The starting design is a 73-residue minibinder with three helices, modelled against a tail assembly chaperone.

Target sequence: MSIKDLIAKQRAELETVVEQGVDVVLGGELVTLTFSKALPDEWDALMATNPPRQGVKGDAAIGYNAKAVSRVYPNVSANGEKLDAETWGELFGVLDSVHRNNVEAVIWGINVNDALVQLVELGKARADQK

Starting binder: MKYFEEENLTYNEQFAQYLLEQMEKEMKDEPGYEEIIEKVLKEFKETGVLVLDMSNSKIQYAFGQAQNILDNQ

Predicted complex (target, then binder):
């Protein structure tokens, strides 16, 4: 397969929706928040605009301000309904701290971890063929 | 349980230490949890990558708790 074929395949995969859900308690109700993977340029911009907070070791470990990125994340649905930026910011602002932490974890998982996991798995598969 | 013996851990190693502790706490009653934890630790030591099943709600929670613990150091 040529590099141009692999580029086309990768471009087509960017159109595939990659999602992950988080269950939270909001107003005494169980709500499923669903986060969709950002496009690479969107993710790069989120990180660049929201650098790690000084003295916050959790931010330093991942390379961006986890709370700020989460608060402005563009691809959030609640119980299947896409949220606009204002509504999402309000929702995040009133979530209990444990739910904010889970949201931050899922956003990291779909935008950072999944690609790294795939790299490790493909690297192991190639090594095993030798 | 202590997963890293060195005195001068990087932030990534500190995070991994707390994550594995929280995973152990959340998953200890599940069959095979030791193997899951050992696999994550092994991959991290070999590659620097936390190979996590982030669709698992206990692992999501463990991640969030580890980050909160590290932030409050």
């Amino acid at each position: 397969m040529s590099i141009k074929d692999l580029i086309a395949k990768q471009r087509a995969e960017l159109e595939t929706v990659v999602e992950q859900g988080v269950d939270v308690v909001l107003g005494g109700e169980l709500v499923t928040l669903t986060f969709s993977k950002a496009l690479p340029d969107e993710w790069d911009a989120l990180m660049a605009t929201n650098p790690p907070r000084q003295g916050v070791k959790g931010d330093a470990a991942i390379g961006y301000n986890a709370k700020a990125v989460s608060r402005v994340y563009p691809n959030v649905s609640a119980n299947g309904e896409k949220l606009d930026a204002e509504t999402w910011g309000e929702l995040f602002g009133v979530l209990d701290s444990v739910h904010r932490n889970n949201v931050e974890a899922v956003i990291w998982g779909i935008n950072v971890n999944d690609a790294l996991v795939q790299l490790v798995e493909l690297g192991k598969a190639r090594a095993d063929q030798k | 349980m202590k997963y890293f013996e060195e005195e001068n851990l990087t932030y990534n190693e500190q995070f991994a230490q707390y994550l594995l502790e929280q995973m152990e706490k959340e998953m200890k009653d599940e069959p095979g949890y030791e193997e899951i934890i050992e696999k994550v630790l092994k991959e991290f030591k070999e590659t620097g990558v936390l190979v996590l099943d982030m669709s698992n709600s206990k692992i999501q929670y463990a991640f969030g708790q580890a980050q909160n613990i590290l932030d409050n150091q």

The binder's third helix lies across the target, with Q60 against target V106, F63 against A105 and W108, and its far end beside V56, K57 and G58. The preceding loop follows the target helix from A105 to V120. Binder Y11, in the first helix, meets target K57 and A60, while binder E43, in the second, forms a salt bridge with target K124.

All structures and outcomes here come from computation, not experiment. Each step makes one replacement in the reference, meaning the best design so far.

## Step 1: Q67→M

What's the likely effect of Q67→M? Likely a gain in binding. In the third helix, glutamine rests against target G58. Methionine keeps that contact and also reaches target I62, suggesting that a flexible nonpolar side chain suits this patch. M67 joins the reference.

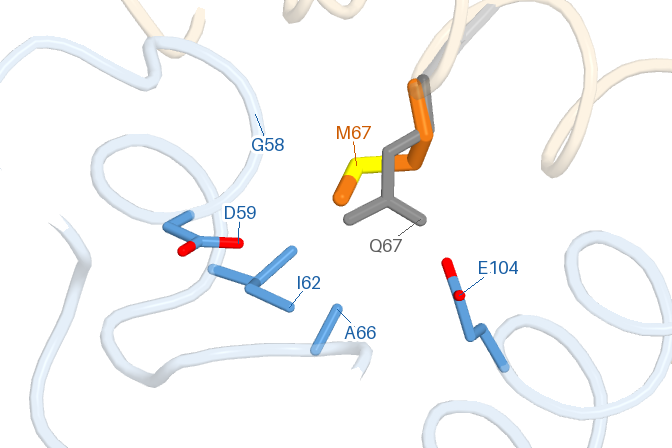
Q67→M near target G58 and I62, with the old side chain gray, the new one orange and target residues blue. These views use one predicted model apiece and draw its polar contacts as dashes; the text goes by what most predictions agree on, which may be fewer bonds.

## Step 2: V51→P

Does V51→P make the binder less sticky? No, it is predicted to become stickier. This loop valine lies against target V117 and V120, whereas proline only grazes V117. However, binder V49 now reaches V117, the backbone hydrogen bond to target N113 moves from binder L52 to L50, and binder S55 gains one to target Q20. Proline restricts the backbone and may favor a better-fitting loop shape. P51 is carried forward.

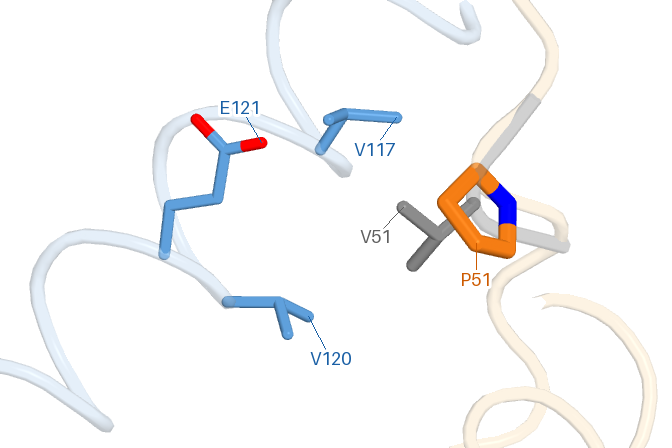
V51→P beside target V117 and V120.

## Step 3: Q60→V

Does the Q60→V variant bind more tightly than the reference? No, about as tightly in the model. This third-helix position loses its hydrogen bond to the backbone of target G21, keeps touching V106 and adds N102. The new packing may offset the lost bond. The reference keeps Q60.

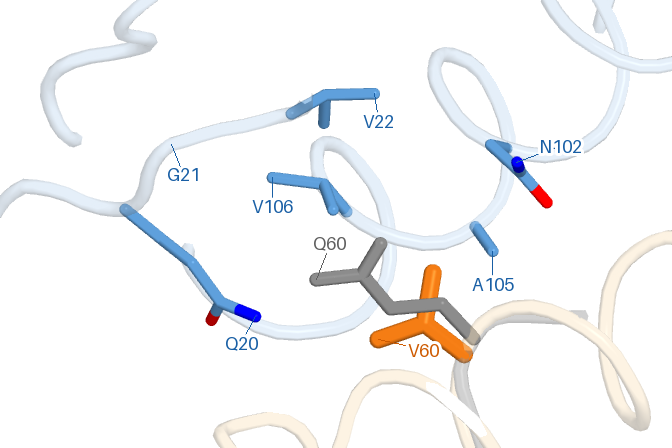
Q60→V with target G21, N102 and V106.

## Step 4: E46→D

Does E46→D improve binding, or is it a liability? Neither; it is predicted to be neutral. The second-helix glutamate only brushes target K124, and the shorter aspartate has no consistent contact, so there seems little to lose. E46 stays.

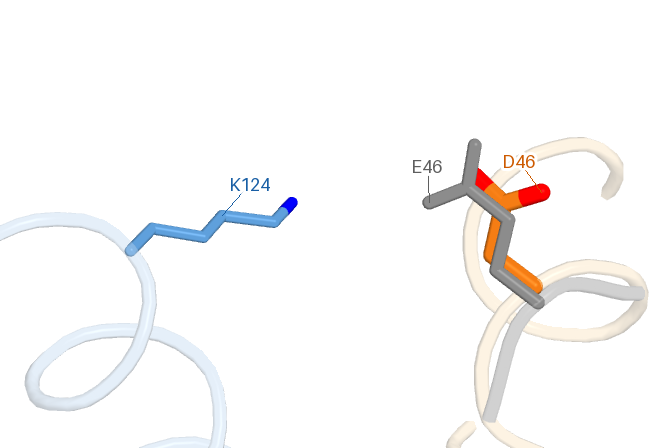
E46→D near target K124.

## Step 5: N68→D

What should we expect from N68→D? Likely no real change in binding. Aspartate turns a marginal third-helix contact with target N101 into a hydrogen bond, while binder S55 loses its bond to target Q20. A new hydrogen bond need not be a net gain, since polar groups give up water to form it. N68 remains.

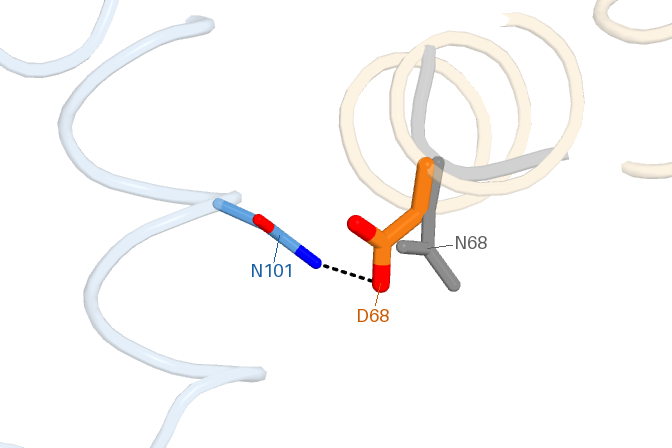
N68→D beside target N101.

## Step 6: G64→S

With G64→S, does the binder become less sticky? Yes, it is predicted to be far less sticky. Glycine in the third helix hardly meets target N101. Serine presses against it and hydrogen bonds to target N102, while binder S55 loses its bond to target Q20. Even a small side chain may disturb how the helix seats. The reference keeps glycine.

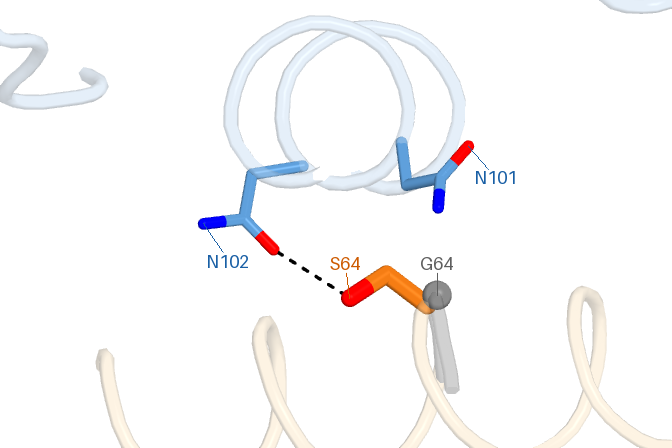
G64→S with target N101 and N102.

## Step 7: L70→Y

Does L70→Y give tighter binding than the reference? No, predicted binding is much weaker. Both side chains meet target K57 from the end of the third helix, but with tyrosine, binder Y11 loses its own contact with K57. The larger ring may disrupt that shared packing, so L70 stays.

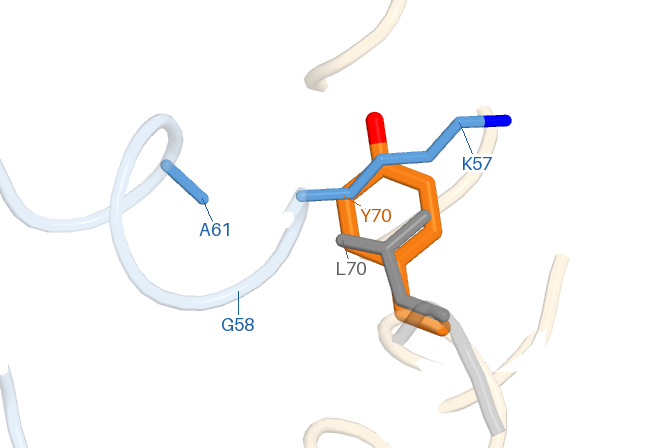
L70→Y near target K57, G58 and A61.

## Step 8: D71→Q

Is D71→Q a help or a liability? It's a major liability in the prediction. Aspartate, late in the third helix, hydrogen bonds to the backbone of target G58. Glutamine instead touches target V56 and bonds to D59. A short, charged carboxylate is a good partner for a backbone NH, and the new contacts apparently cannot replace it. D71 is retained.

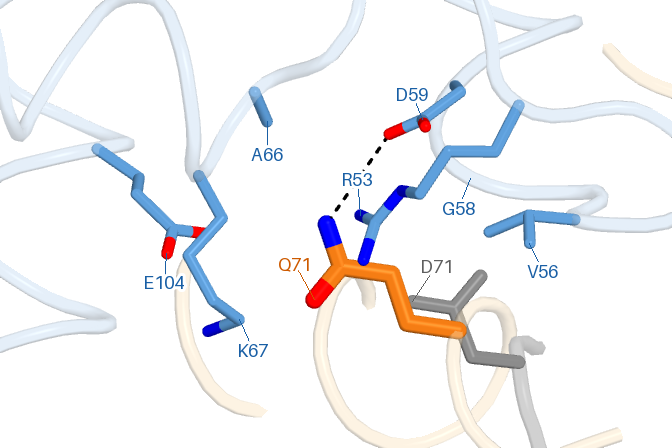
D71→Q among target V56, G58 and D59.

## Step 9: V49→S

What's the likely effect of V49→S? Likely a large loss in binding. The loop valine nestles against target L116, V117 and V120, while serine only skims L116. Binder T47 also loses target V120. A small polar group probably leaves this hydrophobic patch poorly covered, and a new salt bridge from binder K39 to target E121 does not rescue it. V49 stays.

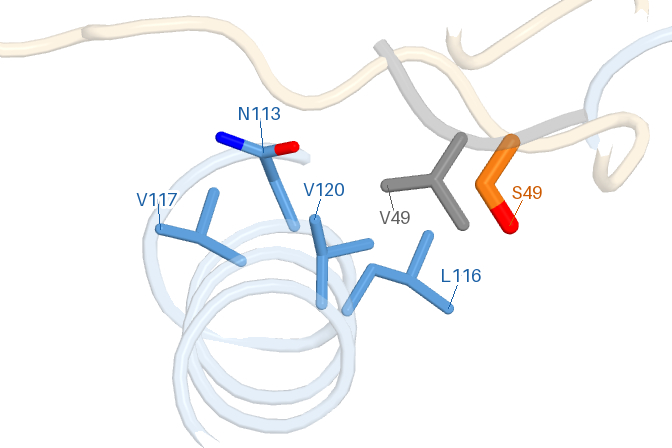
V49→S facing target L116, V117 and V120.

## Step 10: G64→Q

Does G64→Q leave the binder less sticky? Yes, far less, by the computed result. Glycine makes only faint contact with target N101, and the glutamine variant cannot be placed reliably on the target. Crowding would fit the serine result, but there are no dependable new contacts to confirm it. The reference is unchanged.

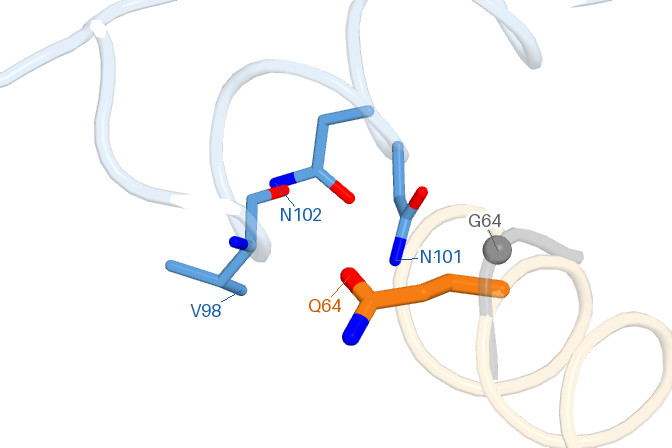
G64→Q near target V98, N101 and N102.

## Step 11: Q60→K

Does the Q60→K variant hold the target more tightly than the reference? No, it is expected to bind much less tightly. Like glutamine, lysine bonds to the backbone of target G21 and touches V106, so these contacts do not explain the loss. One possibility is the cost of partly burying a positive charge where uncharged valine is tolerated. Q60 remains.

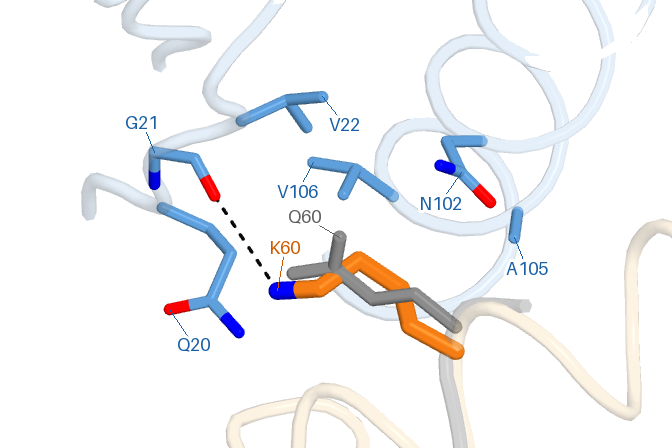
Q60→K with target G21 and V106.

## Step 12: L52→F

Does L52→F improve binding, or is it a liability? It's predicted to be a serious liability. The loop leucine sits against target W108. Phenylalanine gives that up and only grazes target N113 and V117. Both side chains are hydrophobic, which points to shape: the flat ring may not fit where branched leucine does. L52 is kept.

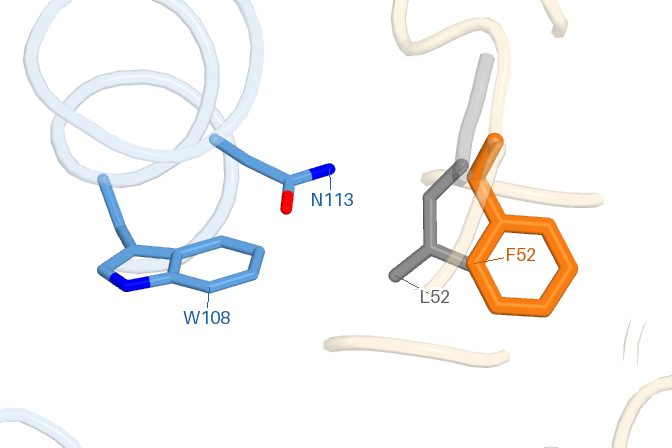
L52→F beside target W108 and N113.

## Step 13: L50→V

What is L50→V likely to do? It likely weakens binding sharply. This loop position keeps its backbone hydrogen bond to target N113 and adds contact with W108, while binder E43 stops touching target V120. Those changes do not readily explain so large a loss, though valine's branching near the backbone might strain the loop. L50 stays.

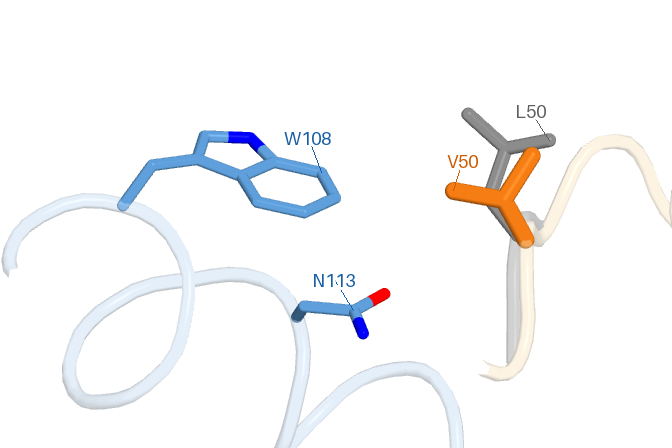
L50→V with target W108 and N113.

## Step 14: Q60→W

With Q60→W, is the binder less sticky? Yes, it is modelled as less sticky. Tryptophan loses the bond to target G21 and spreads over V22, N102 and V106. Farther away, binder T47 loses target V120 and binder V49 loses target V117, so fitting the ring may cost packing elsewhere. The reference keeps glutamine.

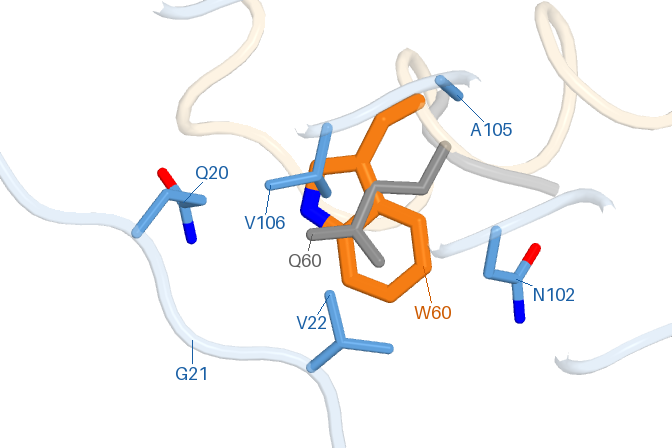
Q60→W among target V22, N102 and V106.

## Step 15: N12→Y

Does the N12→Y variant bind more tightly than the reference? Yes, much more tightly in the prediction. Asparagine in the first helix scarcely reaches target A61, whereas tyrosine lies against both A61 and W108. Binder Y11 also gains target A61, binder Q60 gains target N102, and binder Q73 forms a backbone hydrogen bond to target K57, although binder M67 loses target I62. The ring plausibly fills a gap between two target helices. Y12 enters the reference.

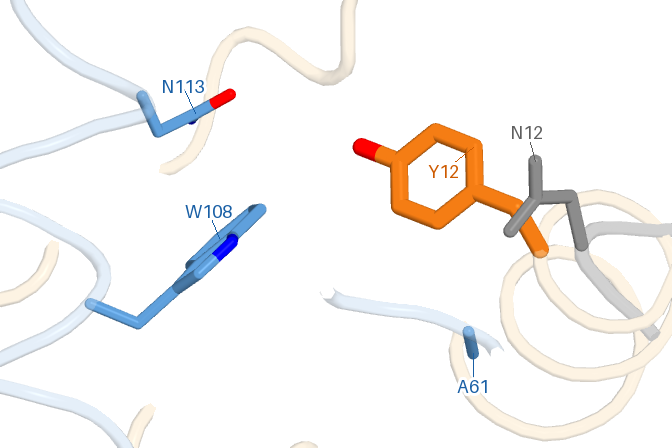
N12→Y near target A61 and W108.

## Step 16: V49→E

Does V49→E help binding or hurt it? It is predicted to hurt badly. Glutamate keeps valine's contact with target L116 but loses V117 and V120, and binder Y12 comes away from target W108. As with serine, a polar group seems a poor match for this greasy patch. V49 is retained.

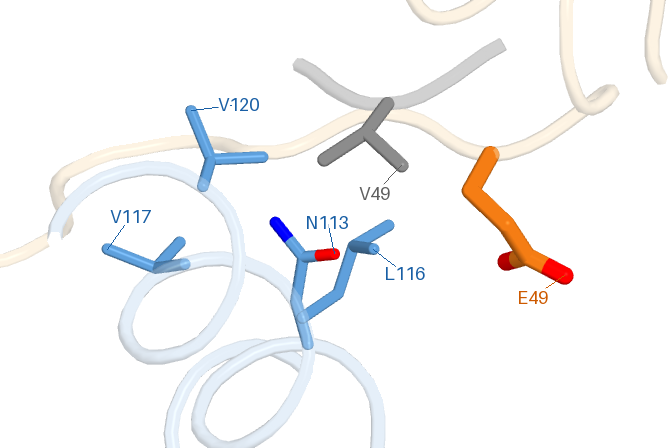
V49→E facing target L116, V117 and V120.

## Step 17: Y12→F

What's the likely effect of Y12→F? Likely no real change. Phenylalanine lacks tyrosine's hydroxyl but touches the same target residues, A61 and W108. That suggests the ring supplies the benefit at this position. The reference keeps Y12.

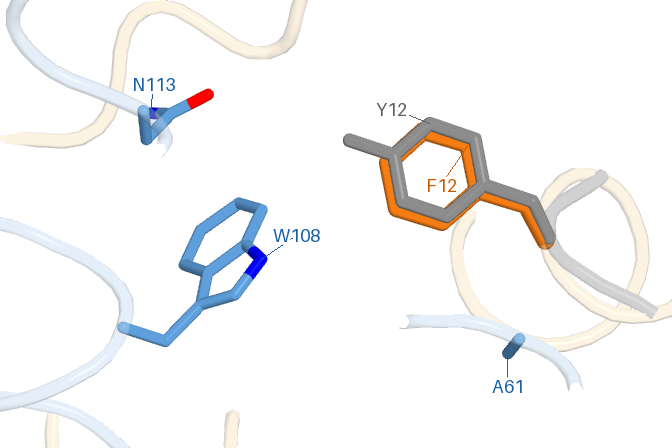
Y12→F beside target A61 and W108.

## Step 18: D71→K

Does D71→K make the binder less sticky? Yes, it is expected to be far less sticky. In the current reference, aspartate hydrogen bonds to the backbone of target K57 and G58. Lysine loses those bonds, leans on target V56 and brings its positive charge near target R53. Lost backbone bonding is shared with the glutamine variant, and repulsion may add to the cost. D71 stays.

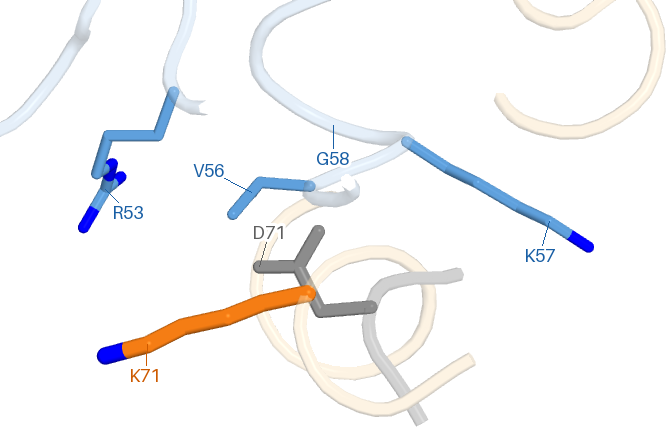
D71→K among target R53, V56, K57 and G58.

## Step 19: G64→Q

With Y12 now in place, does G64→Q bind more tightly than the reference? No, much less tightly in the model. Glutamine rests on target N101, which glycine only brushes, but binder Y12 loses target W108 and binder Q60 loses target G21 and N102. Added bulk again appears to unseat the binder. G64 remains.

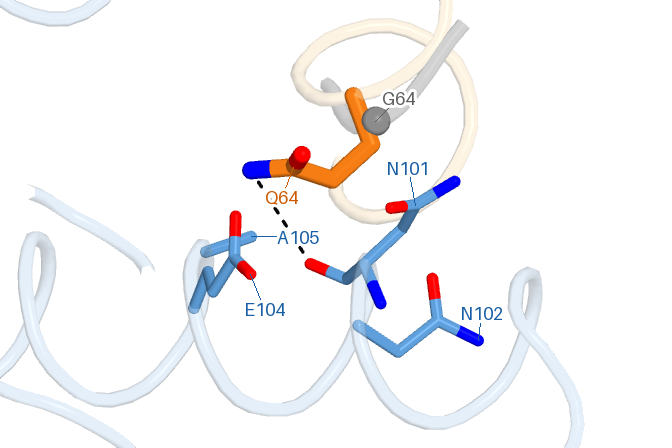
G64→Q with target N101, N102, E104 and A105.

## The resulting design

The best design of the series comes from step 15. It carries Q67→M, V51→P and N12→Y, and is predicted to bind far better than the start.

Final binder: MKYFEEENLTYYEQFAQYLLEQMEKEMKDEPGYEEIIEKVLKEFKETGVLPLDMSNSKIQYAFGQAMNILDNQ

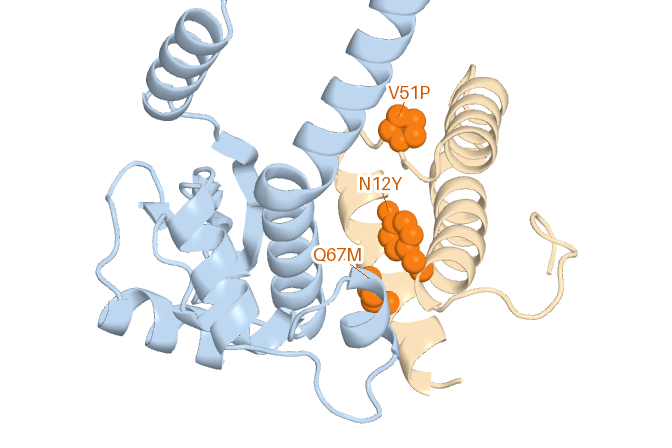
The final complex, with the target pale blue, the binder pale orange and the side chains that differ from the start as orange spheres.

## What this target wants

The predictions favor well-fitted nonpolar side chains on two target patches. Target W108 is met by binder L52, M54 and F63, along with an aromatic ring at position 12, where tyrosine and phenylalanine serve about equally. Target L116, V117 and V120 favor valine at binder position 49 over serine or glutamate. In the same loop, leucine at 50 and proline at 51 are preferred, perhaps for the backbone shape they support.

Along the binder's third helix, the predictions favor glutamine or valine at 60, glycine at 64, methionine at 67, leucine at 70, and aspartate at 71 to bond with the target backbone at K57 and G58. Binder positions 46 and 68 tolerate aspartate without benefit.

The replacements to avoid, on these predictions, are extra bulk at 64, aromatic rings at 52, 60 or 70, valine at 50, lysine at 60, and glutamine or lysine at 71. Several of these make new contacts and still fare worse, so each added contact needs weighing against what the rest of the interface gives up.